# Fitting a minibinder to the strand and helix of TsaE

A phenylalanine near the end of TsaE, a bacterial protein of tRNA threonylcarbamoyladenosine biosynthesis, offers a binder a broad, nonpolar ring. It sits in a helix, close to a strand from the other end of the chain.

The target sequence: MVKMSWEVEMRSESETKELASGLAQKLSGGEVICLFGELGSGKTTFVQGLAEGLGISVTVVSPTFTLVREYFGRLNLFHVDAYRLNGLSAEEIHRQIGLLDYMERNGVVVIEWADLIADALPKERLDIIFEHTENGRLIRFVPRSEFYEGLVDALFRKGDE

The starting minibinder, 63 residues long: MEELLEKGLGFVDLMRDKRAGREIVAPMEYDPDENALTVYVWFADDPNRDPIVTLRAIKPREQ

Here is the predicted structure of the unmutated complex.
């Protein structure tokens, strides 16, 4: 099956947050969103925008010791930082963080540094790749299923409100 | 190409709604090699025509 992808270039952090907030308003629970990109490329700003769009009032920070932080809003947000999981097998990763359990709960799983645990990622997911450009930030949306293709399609058009 | 144009027009509608109160210009460019449509958005009163956002929708060709 051939799936569309979308690239958007943003010039500011506020635009990145608005985009992420818009995506959050389309979420229904059970989504897995994997973030790729270099340090400082906009991943944390994107997660902050998702949290804002879900009505989460506390400041979102990347987990450093806990591997996963849980936030409560319109949907629960499970923020995973895979940086410390580098070098572990998929089996070890699932055992240590219970990733399958979070995916079965009716919330949103967001994984930073997802490339470091590629073997542990579900096939059906949304990949978002962040890159620096001369003009700002490039954000690439790569849906890995028809469900996620429809989700991203809805993000980039006026909704039926 | 009709599908891509529909996506581009939908994005222009979204941007017009988000930028109510300030007129935008949104030219489109089709890339036949990648089967991709790019929408550039800038404020109509910007003499430099610096895009405030650029969207590129890509549909790989079917085999």
């Amino acid at each position: 099956m051939v799936k569309m992808s979308w690239e958007v270039e943003m010039r500011s952090e506020s635009e990145t947050k608005e985009l992420a907030s818009g995506l959050a308003q389309k979420l229904s629970g059970g989504e897995v969103i994997c973030l790729f990109g270099e340090l400082g490329s906009g991943k944390t700003t994107f997660v902050q925008g998702l949290a804002e769009g879900l009505g989460i009032s506390v400041t979102v920070v990347s987990p450093t010791f806990t591997l996963v932080r849980e936030y409560f809003g319109r949907l629960n947000l499970f923020h995973v930082d895979a940086y410390r999981l580098n070098g572990l097998s998929a089996e070890e990763i699932h055992r240590q963080i219970g990733l399958l359990d979070y995916m079965e709960r009716n919330g949103v799983v967001v994984i930073e540094w997802a490339d470091l645990i590629a073997d542990a990622l579900p096939k059906e997911r949304l990949d978002i790749i962040f890159e620096h450009t001369e003009n700002g930030r490039l954000i690439r949306f790569v849906p890995r299923s028809e469900f996620y293709e429809g989700l991203v399609d809805a993000l980039f058009r006026k909704g039926d409100e | 190409m009709e599908e891509l144009l529909e996506k581009g027009l939908g994005f222009v509608d979204l941007m017009r709604d988000k930028r109510a109160g300030r007129e935008i210009v949104a030219p489109m460019e089709y890339d036949p090699d990648e089967n991709a449509l790019t929408v550039y958005v800038w404020f109509a009163d910007d003499p430099n025509r610096d895009p405030i956002v650029t969207l590129r929708a890509i549909k790989p060709r079917e085999q």

The binder's first helix lies against that ring, Phe156, while its third strand pairs with the target strand running from Ser5 to Glu9. Every structure and outcome here is computed, not measured in an experiment. Each variant is compared with its parent, the best design up to that point.

## 1. Phenylalanine 11 to isoleucine

In the binder's helix, Phe11 rests against target Phe156. Would an isoleucine variant be a stronger or a weaker candidate for binding?

Result: Much weaker, the prediction suggests.

No reliable arrangement of the complex emerges, and the parent stays. Isoleucine is hydrophobic too, but its shorter, branched side chain probably cannot replace the contact between two rings.

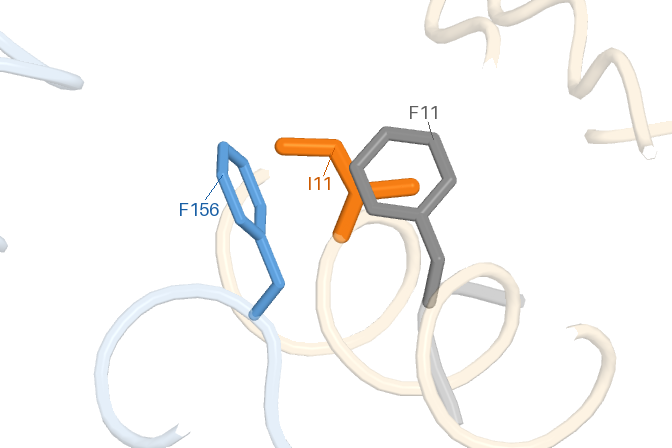
Phenylalanine 11 to isoleucine beside target Phe156, with the old side chain gray, the new one orange and the target's residues blue. Here and below, any dashes link polar atoms that lie close in one sampled model; the text follows the consensus of the predictions, so the two can differ.

## 2. Lysine 7 to aspartate, glycine 10 to phenylalanine, arginine 56 to threonine

Binder Lys7 touches target Met4 and forms a salt bridge with Asp153. Binder Gly10 grazes target residues 156 to 158, and Arg56 pairs its backbone with target Glu7. Do these swaps improve predicted affinity?

Result: No, predicted affinity is far poorer.

The variant cannot be placed with confidence. Aspartate could repel target Asp153 and phenylalanine could crowd the helix contact, but neither effect is tested alone.

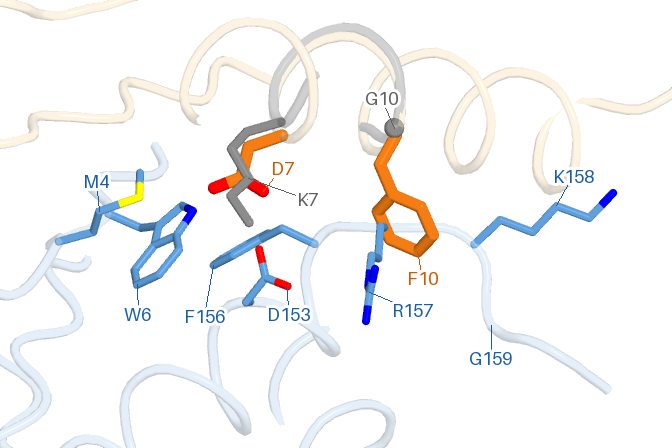
Lysine 7 to aspartate and glycine 10 to phenylalanine, overlaid on the parent's pose near target Met4, Asp153 and Phe156.

## 3. Lysine 7 to threonine, aspartate 17 to tryptophan, arginine 19 to tyrosine

Along the binder's helix, Lys7 and Asp17 form salt bridges with target Asp153 and Lys158 respectively, while Arg19 brushes target Glu18. Which word fits this variant's modelled binding, stronger or weaker?

Result: Weaker, by a wide computed margin.

Its position on the target is uncertain. Removing the charged partners of both salt bridges is a plausible cause.

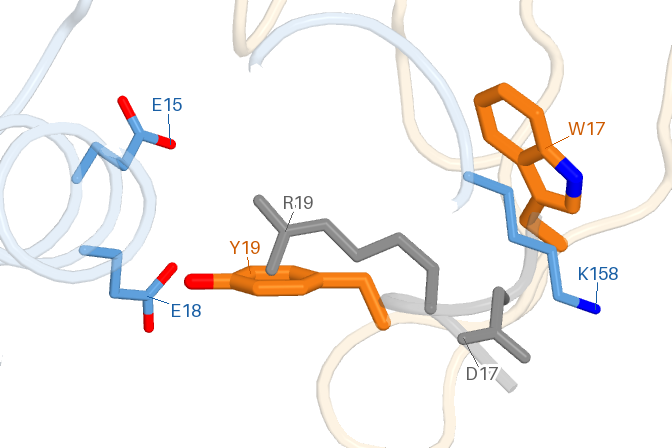
Arginine 19 to tyrosine and aspartate 17 to tryptophan, overlaid on the parent's pose near target Glu15, Glu18 and Lys158.

## 4. Phenylalanine 11 to tyrosine

This swap adds a hydroxyl to the binder ring that meets target Phe156. Is the variant expected to bind less or more avidly than the parent?

Result: About equally avidly, as modelled.

Tyr11 still leans on target Phe156, suggesting that an aromatic ring is what counts here. The parent keeps its phenylalanine.

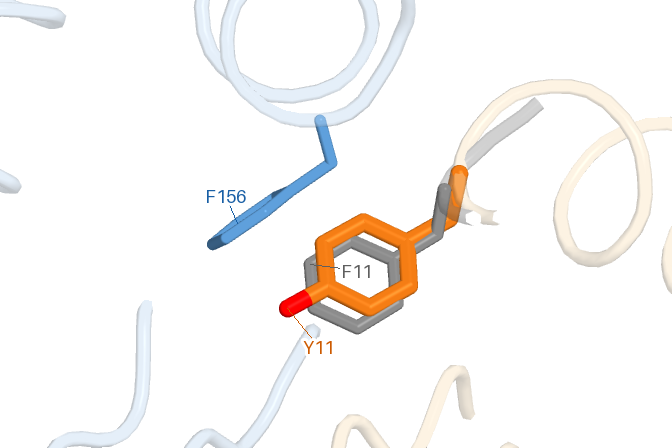
Phenylalanine 11 to tyrosine beside target Phe156.

## 5. Proline 51 to aspartate, isoleucine 58 to tyrosine

Pro51, in a binder loop, makes a backbone hydrogen bond to target Arg11. In the strand, Ile58 pairs with target Ser5 and touches Glu7. Would this variant be a stronger or a weaker candidate?

Result: Far weaker, according to the prediction.

There is no dependable model of the complex to inspect. Losing proline may loosen the loop, or tyrosine may fit poorly beside the target strand.

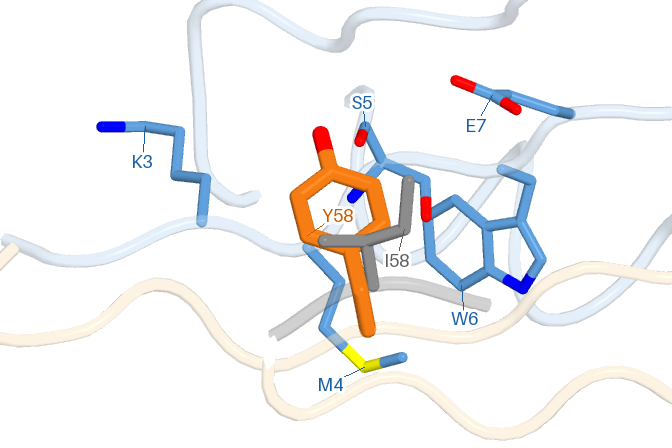
Isoleucine 58 to tyrosine, overlaid on the parent's pose along target Lys3 to Glu7.

## 6. Leucine 14 to lysine, alanine 57 to isoleucine, isoleucine 58 to valine

The binder's helical Leu14 lies against target Phe156, Arg157 and Lys158. In its strand, Ala57 hardly reaches target Met4, Ser5 and Trp6, while Ile58 meets target Ser5 and Glu7. Do the swaps give better predicted affinity?

Result: Yes, predicted affinity is better, and this becomes the parent.

Lys14 keeps leucine's neighbors, and Val58 keeps the backbone bond but lets go of target Glu7. Ile57 now presses on target Trp6 and binder Leu55 reaches target Val8, though binder Pro60 leaves target Val2. Fuller hydrophobic packing along the strand may explain the gain, but the swaps share the credit.

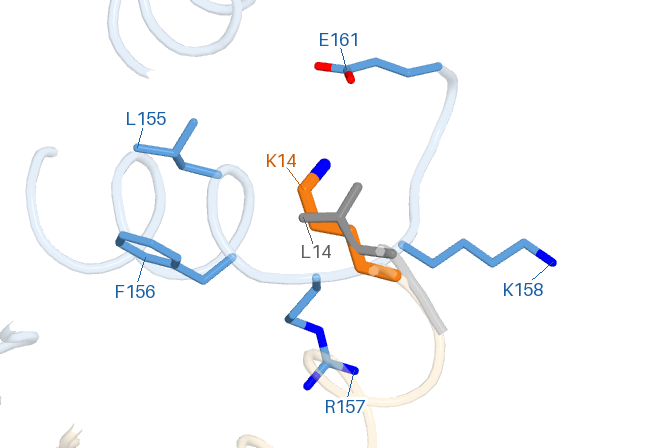
Leucine 14 to lysine beside target Phe156, Arg157 and Lys158.

## 7. Lysine 7 to leucine, glycine 10 to aspartate, phenylalanine 11 to tyrosine

Binder Lys7 bridges to target Asp153 but also lies near the target's positive Arg157. Gly10 skims that region, and Phe11 meets target Phe156. Is modelled binding stronger or weaker?

Result: Much weaker in the model.

Leu7 touches target Met4, Trp6 and Arg157, Asp10 forms a salt bridge with that arginine, and Tyr11 keeps the ring contact. Binder Arg19 gains salt bridges too. These gains may be outweighed by losing the Asp153 bridge and some packing by binder Lys14 and Asp17.

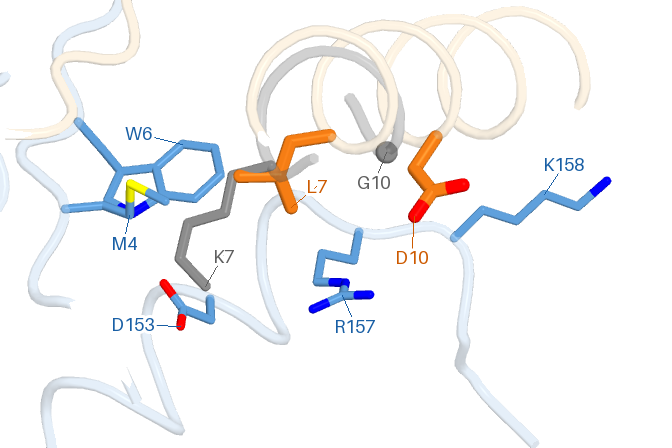
Lysine 7 to leucine and glycine 10 to aspartate near target Met4, Trp6, Asp153 and Arg157.

## 8. Lysine 7 to histidine, leucine 55 to isoleucine

Binder Lys7 meets target Met4 and Asp153, while Leu55 nestles among target Trp6, Val8 and Phe156. Should we expect less or more avid binding?

Result: Far less avid binding is predicted.

His7 hydrogen-bonds to target Asp153 and Arg157 but makes no salt bridge, and Ile55 loses target Val8. Either the missing charge or the altered branching could be responsible.

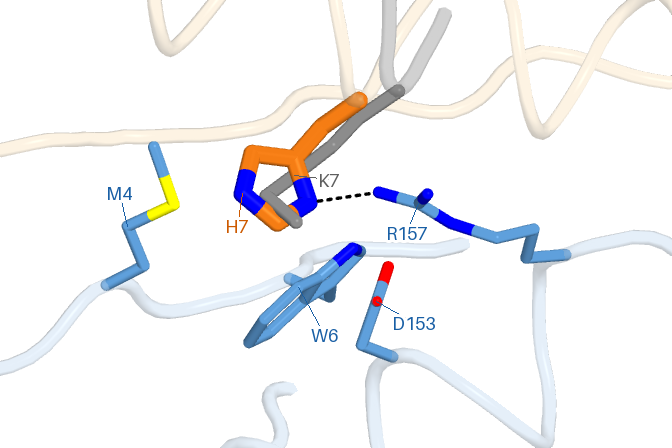
Lysine 7 to histidine among target Met4, Trp6, Asp153 and Arg157.

## 9. Phenylalanine 11 to tyrosine, valine 53 to leucine

Binder Phe11 sits on target Phe156, and the strand residue Val53 only skirts target Val8, Glu9 and Met10. Would this be a stronger or a weaker candidate?

Result: A much weaker one, by prediction.

Both new residues keep the old contacts, so these do not explain the drop. Tyrosine alone is neutral in variant 4, which casts suspicion on Leu53, although the parent differs.

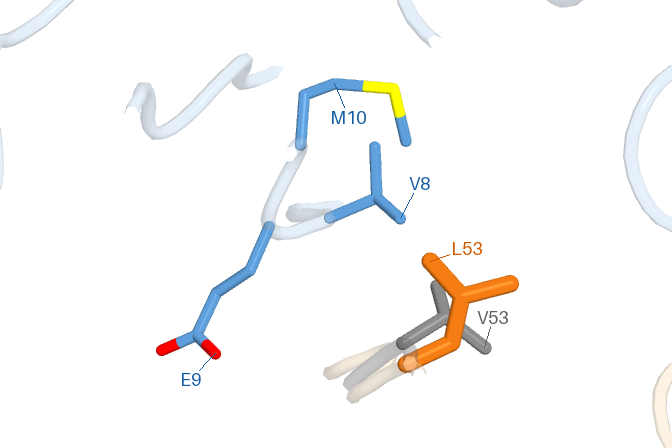
Valine 53 to leucine beside target Val8, Glu9 and Met10.

## 10. Lysine 14 to leucine, proline 51 to arginine

Binder Lys14 lies along target Phe156, Arg157 and Lys158, and the backbone of Pro51 bonds to target Arg11. Does this pair improve computed affinity?

Result: Yes, computed affinity is better, and both swaps carry forward.

The contacts stay the same and offer no clear explanation. The restored leucine may suit the target's nonpolar ring better than lysine does, but Arg51 could also contribute.

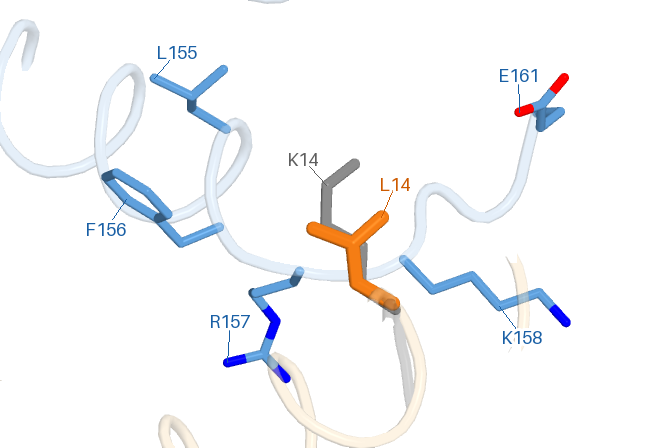
Lysine 14 to leucine beside target Phe156, Arg157 and Lys158.

## 11. Leucine 4 to valine, phenylalanine 11 to valine, leucine 55 to lysine

The binder's helical Leu4 lightly touches target Met4. Phe11 and Leu55 both meet target Phe156, with Leu55 also reaching Trp6 and Val8. Which describes the predicted binding, stronger or weaker?

Result: Weaker, and the predicted loss is large.

The binder adopts a different pose, in which neither valine holds a consistent contact and Lys55 hydrogen-bonds to target Gln96. Removing a ring and adding a charge probably disrupts the hydrophobic cluster.

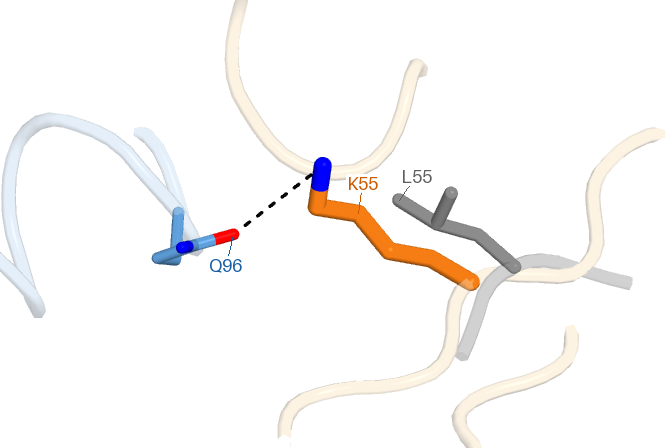
Leucine 55 to lysine near target Gln96, with the parent overlaid on the variant's pose.

## 12. Arginine 19 to tyrosine

In this parent, binder Arg19 makes only glancing contact with target Glu15. Is the tyrosine variant expected to bind less or more avidly?

Result: More avidly, as predicted, making it the new parent.

Tyr19 has no lasting contact with the target, so the benefit may be indirect. The result suggests that the other swaps cause the drop in variant 3, albeit on a different parent.

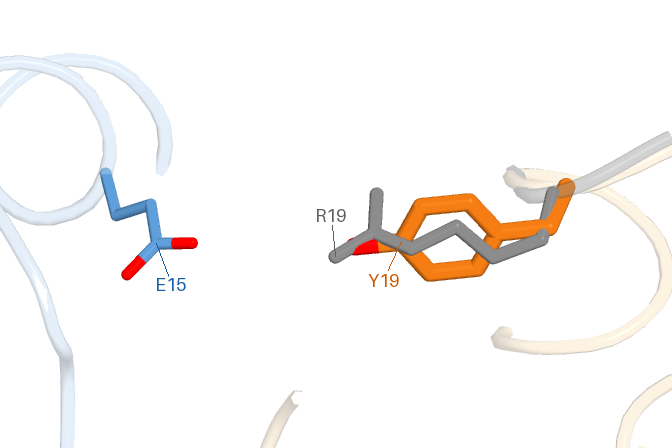
Arginine 19 to tyrosine near target Glu15.

## 13. Glutamate 3 to lysine, isoleucine 52 to leucine, lysine 59 to glutamate

Glu3 in the binder's helix and Lys59 in its strand both touch target Met4, while Ile52 rests on target Arg11. Would this variant be a stronger or a weaker candidate?

Result: Neither; it is predicted to be about equivalent, and the parent stays.

Both charge-reversed residues still touch target Met4, which is uncharged and presumably indifferent to their sign. Leu52 eases away from target Arg11, while binder Lys7 gains contact with target Trp6.

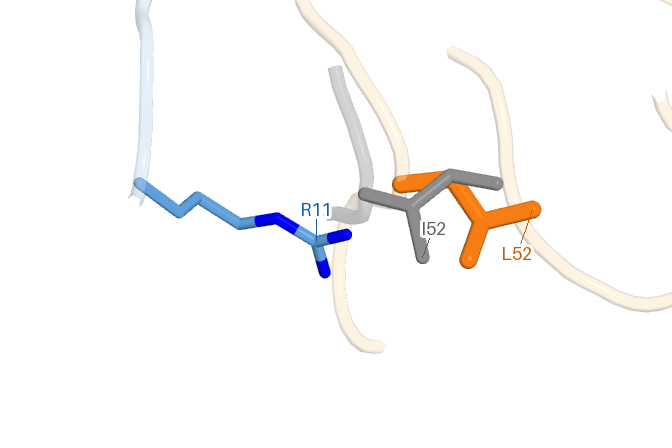
Isoleucine 52 to leucine beside target Arg11.

## 14. Phenylalanine 11 to lysine

A flexible, charged side chain replaces the binder ring next to target Phe156. Does it give better predicted affinity than the parent has?

Result: No, far poorer affinity is predicted.

The model finds no convincing placement. Together with the isoleucine and tyrosine variants, this points to a need for a flat aromatic surface here.

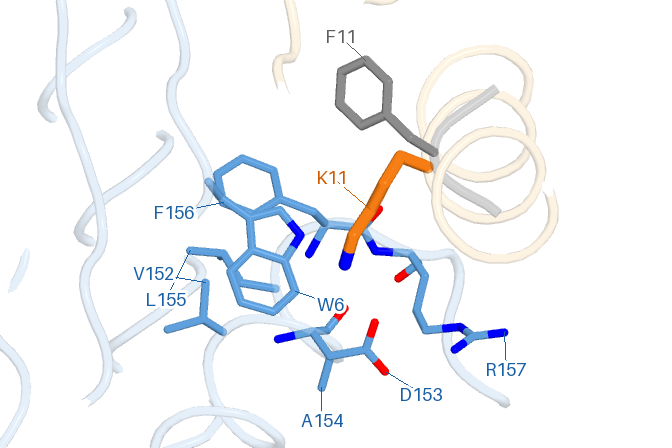
Phenylalanine 11 to lysine, overlaid on the parent's pose near target Trp6, Asp153 and Phe156.

## 15. Valine 53 to glutamate, arginine 56 to aspartate

Binder Val53 grazes target Val8 and Glu9, while Arg56 holds target Glu7 through both a backbone bond and a salt bridge. Is computed binding stronger or weaker?

Result: Computed binding is much weaker.

The variant has no trustworthy pose. Both swaps add negative charge opposite target Glu7 and Glu9, so repulsion and the lost bridge are likely factors.

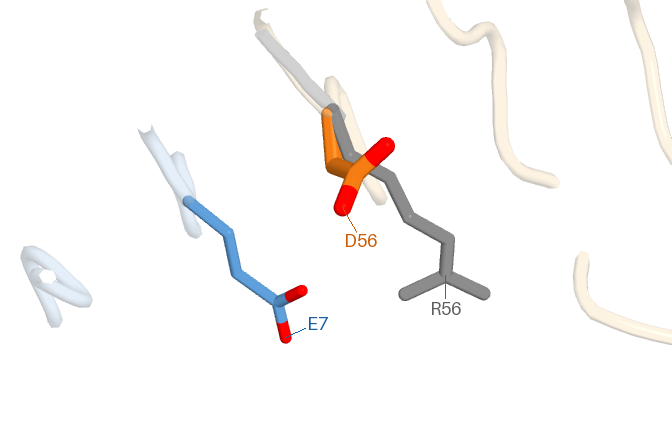
Arginine 56 to aspartate, overlaid on the parent's pose beside target Glu7.

## 16. Leucine 14 to isoleucine, valine 58 to leucine

Binder Leu14 covers target Phe156, Arg157 and Lys158, and Val58 pairs with target Ser5. Should this variant bind less or more avidly in the model?

Result: Less avidly, by prediction, so the parent stands.

Ile14 keeps the same partners and Leu58 adds contact with target Glu7, while binder Glu3 loses target Met4. Changed branching may disturb the fit, but the contacts do not single out either swap.

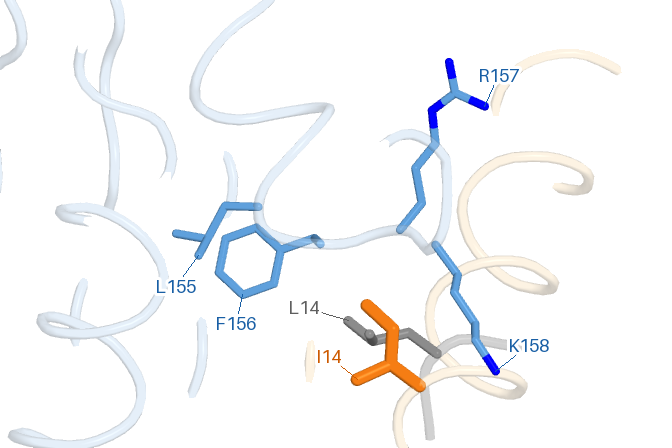
Leucine 14 to isoleucine beside target Leu155, Phe156, Arg157 and Lys158.

## What TsaE wants from a binder

The best design overall is variant 12: MEELLEKGLGFVDLMRDKYAGREIVAPMEYDPDENALTVYVWFADDPNRDRIVTLRIVKPREQ

It differs from the start by Tyr19, Arg51, Ile57 and Val58, ranks far higher in predicted binding, and has a confidently modelled interface.

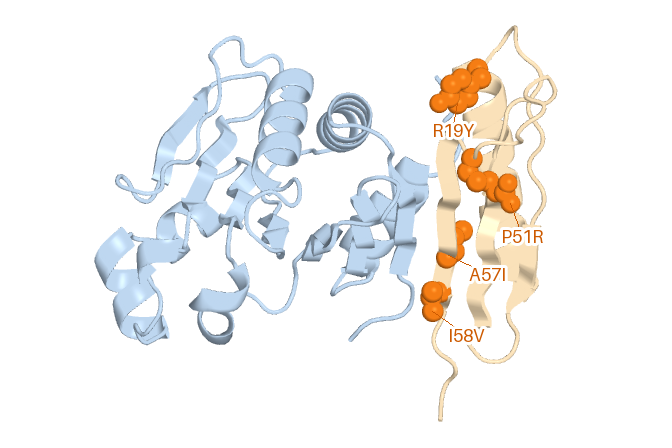
The final complex, with the target pale blue, the binder pale orange and side chains that differ from the start as orange spheres.

The predictions favor a hydrophobic center around target Phe156 and Trp6. On the binder, that means an aromatic ring at 11, leucines at 14 and 55, and isoleucine at 57. Alongside it, binder Thr54, Arg56 and Val58 pair backbone to backbone with target Glu9, Glu7 and Ser5.

They also favor complementary charges around that center, with binder Lys7, Asp17, Lys18 and Arg56 facing target Asp153, Lys158, Glu18 and Glu7 respectively. Tyrosine is preferred to arginine at binder position 19, for reasons the contacts leave open. Only positions 11 and 19 are tested by single swaps, so the other preferences are less certain.

The changes to avoid, on these predictions, are removing the binder's ring at 11, giving up Lys7, putting a charge at 55, and setting acidic side chains opposite the glutamates of the target strand.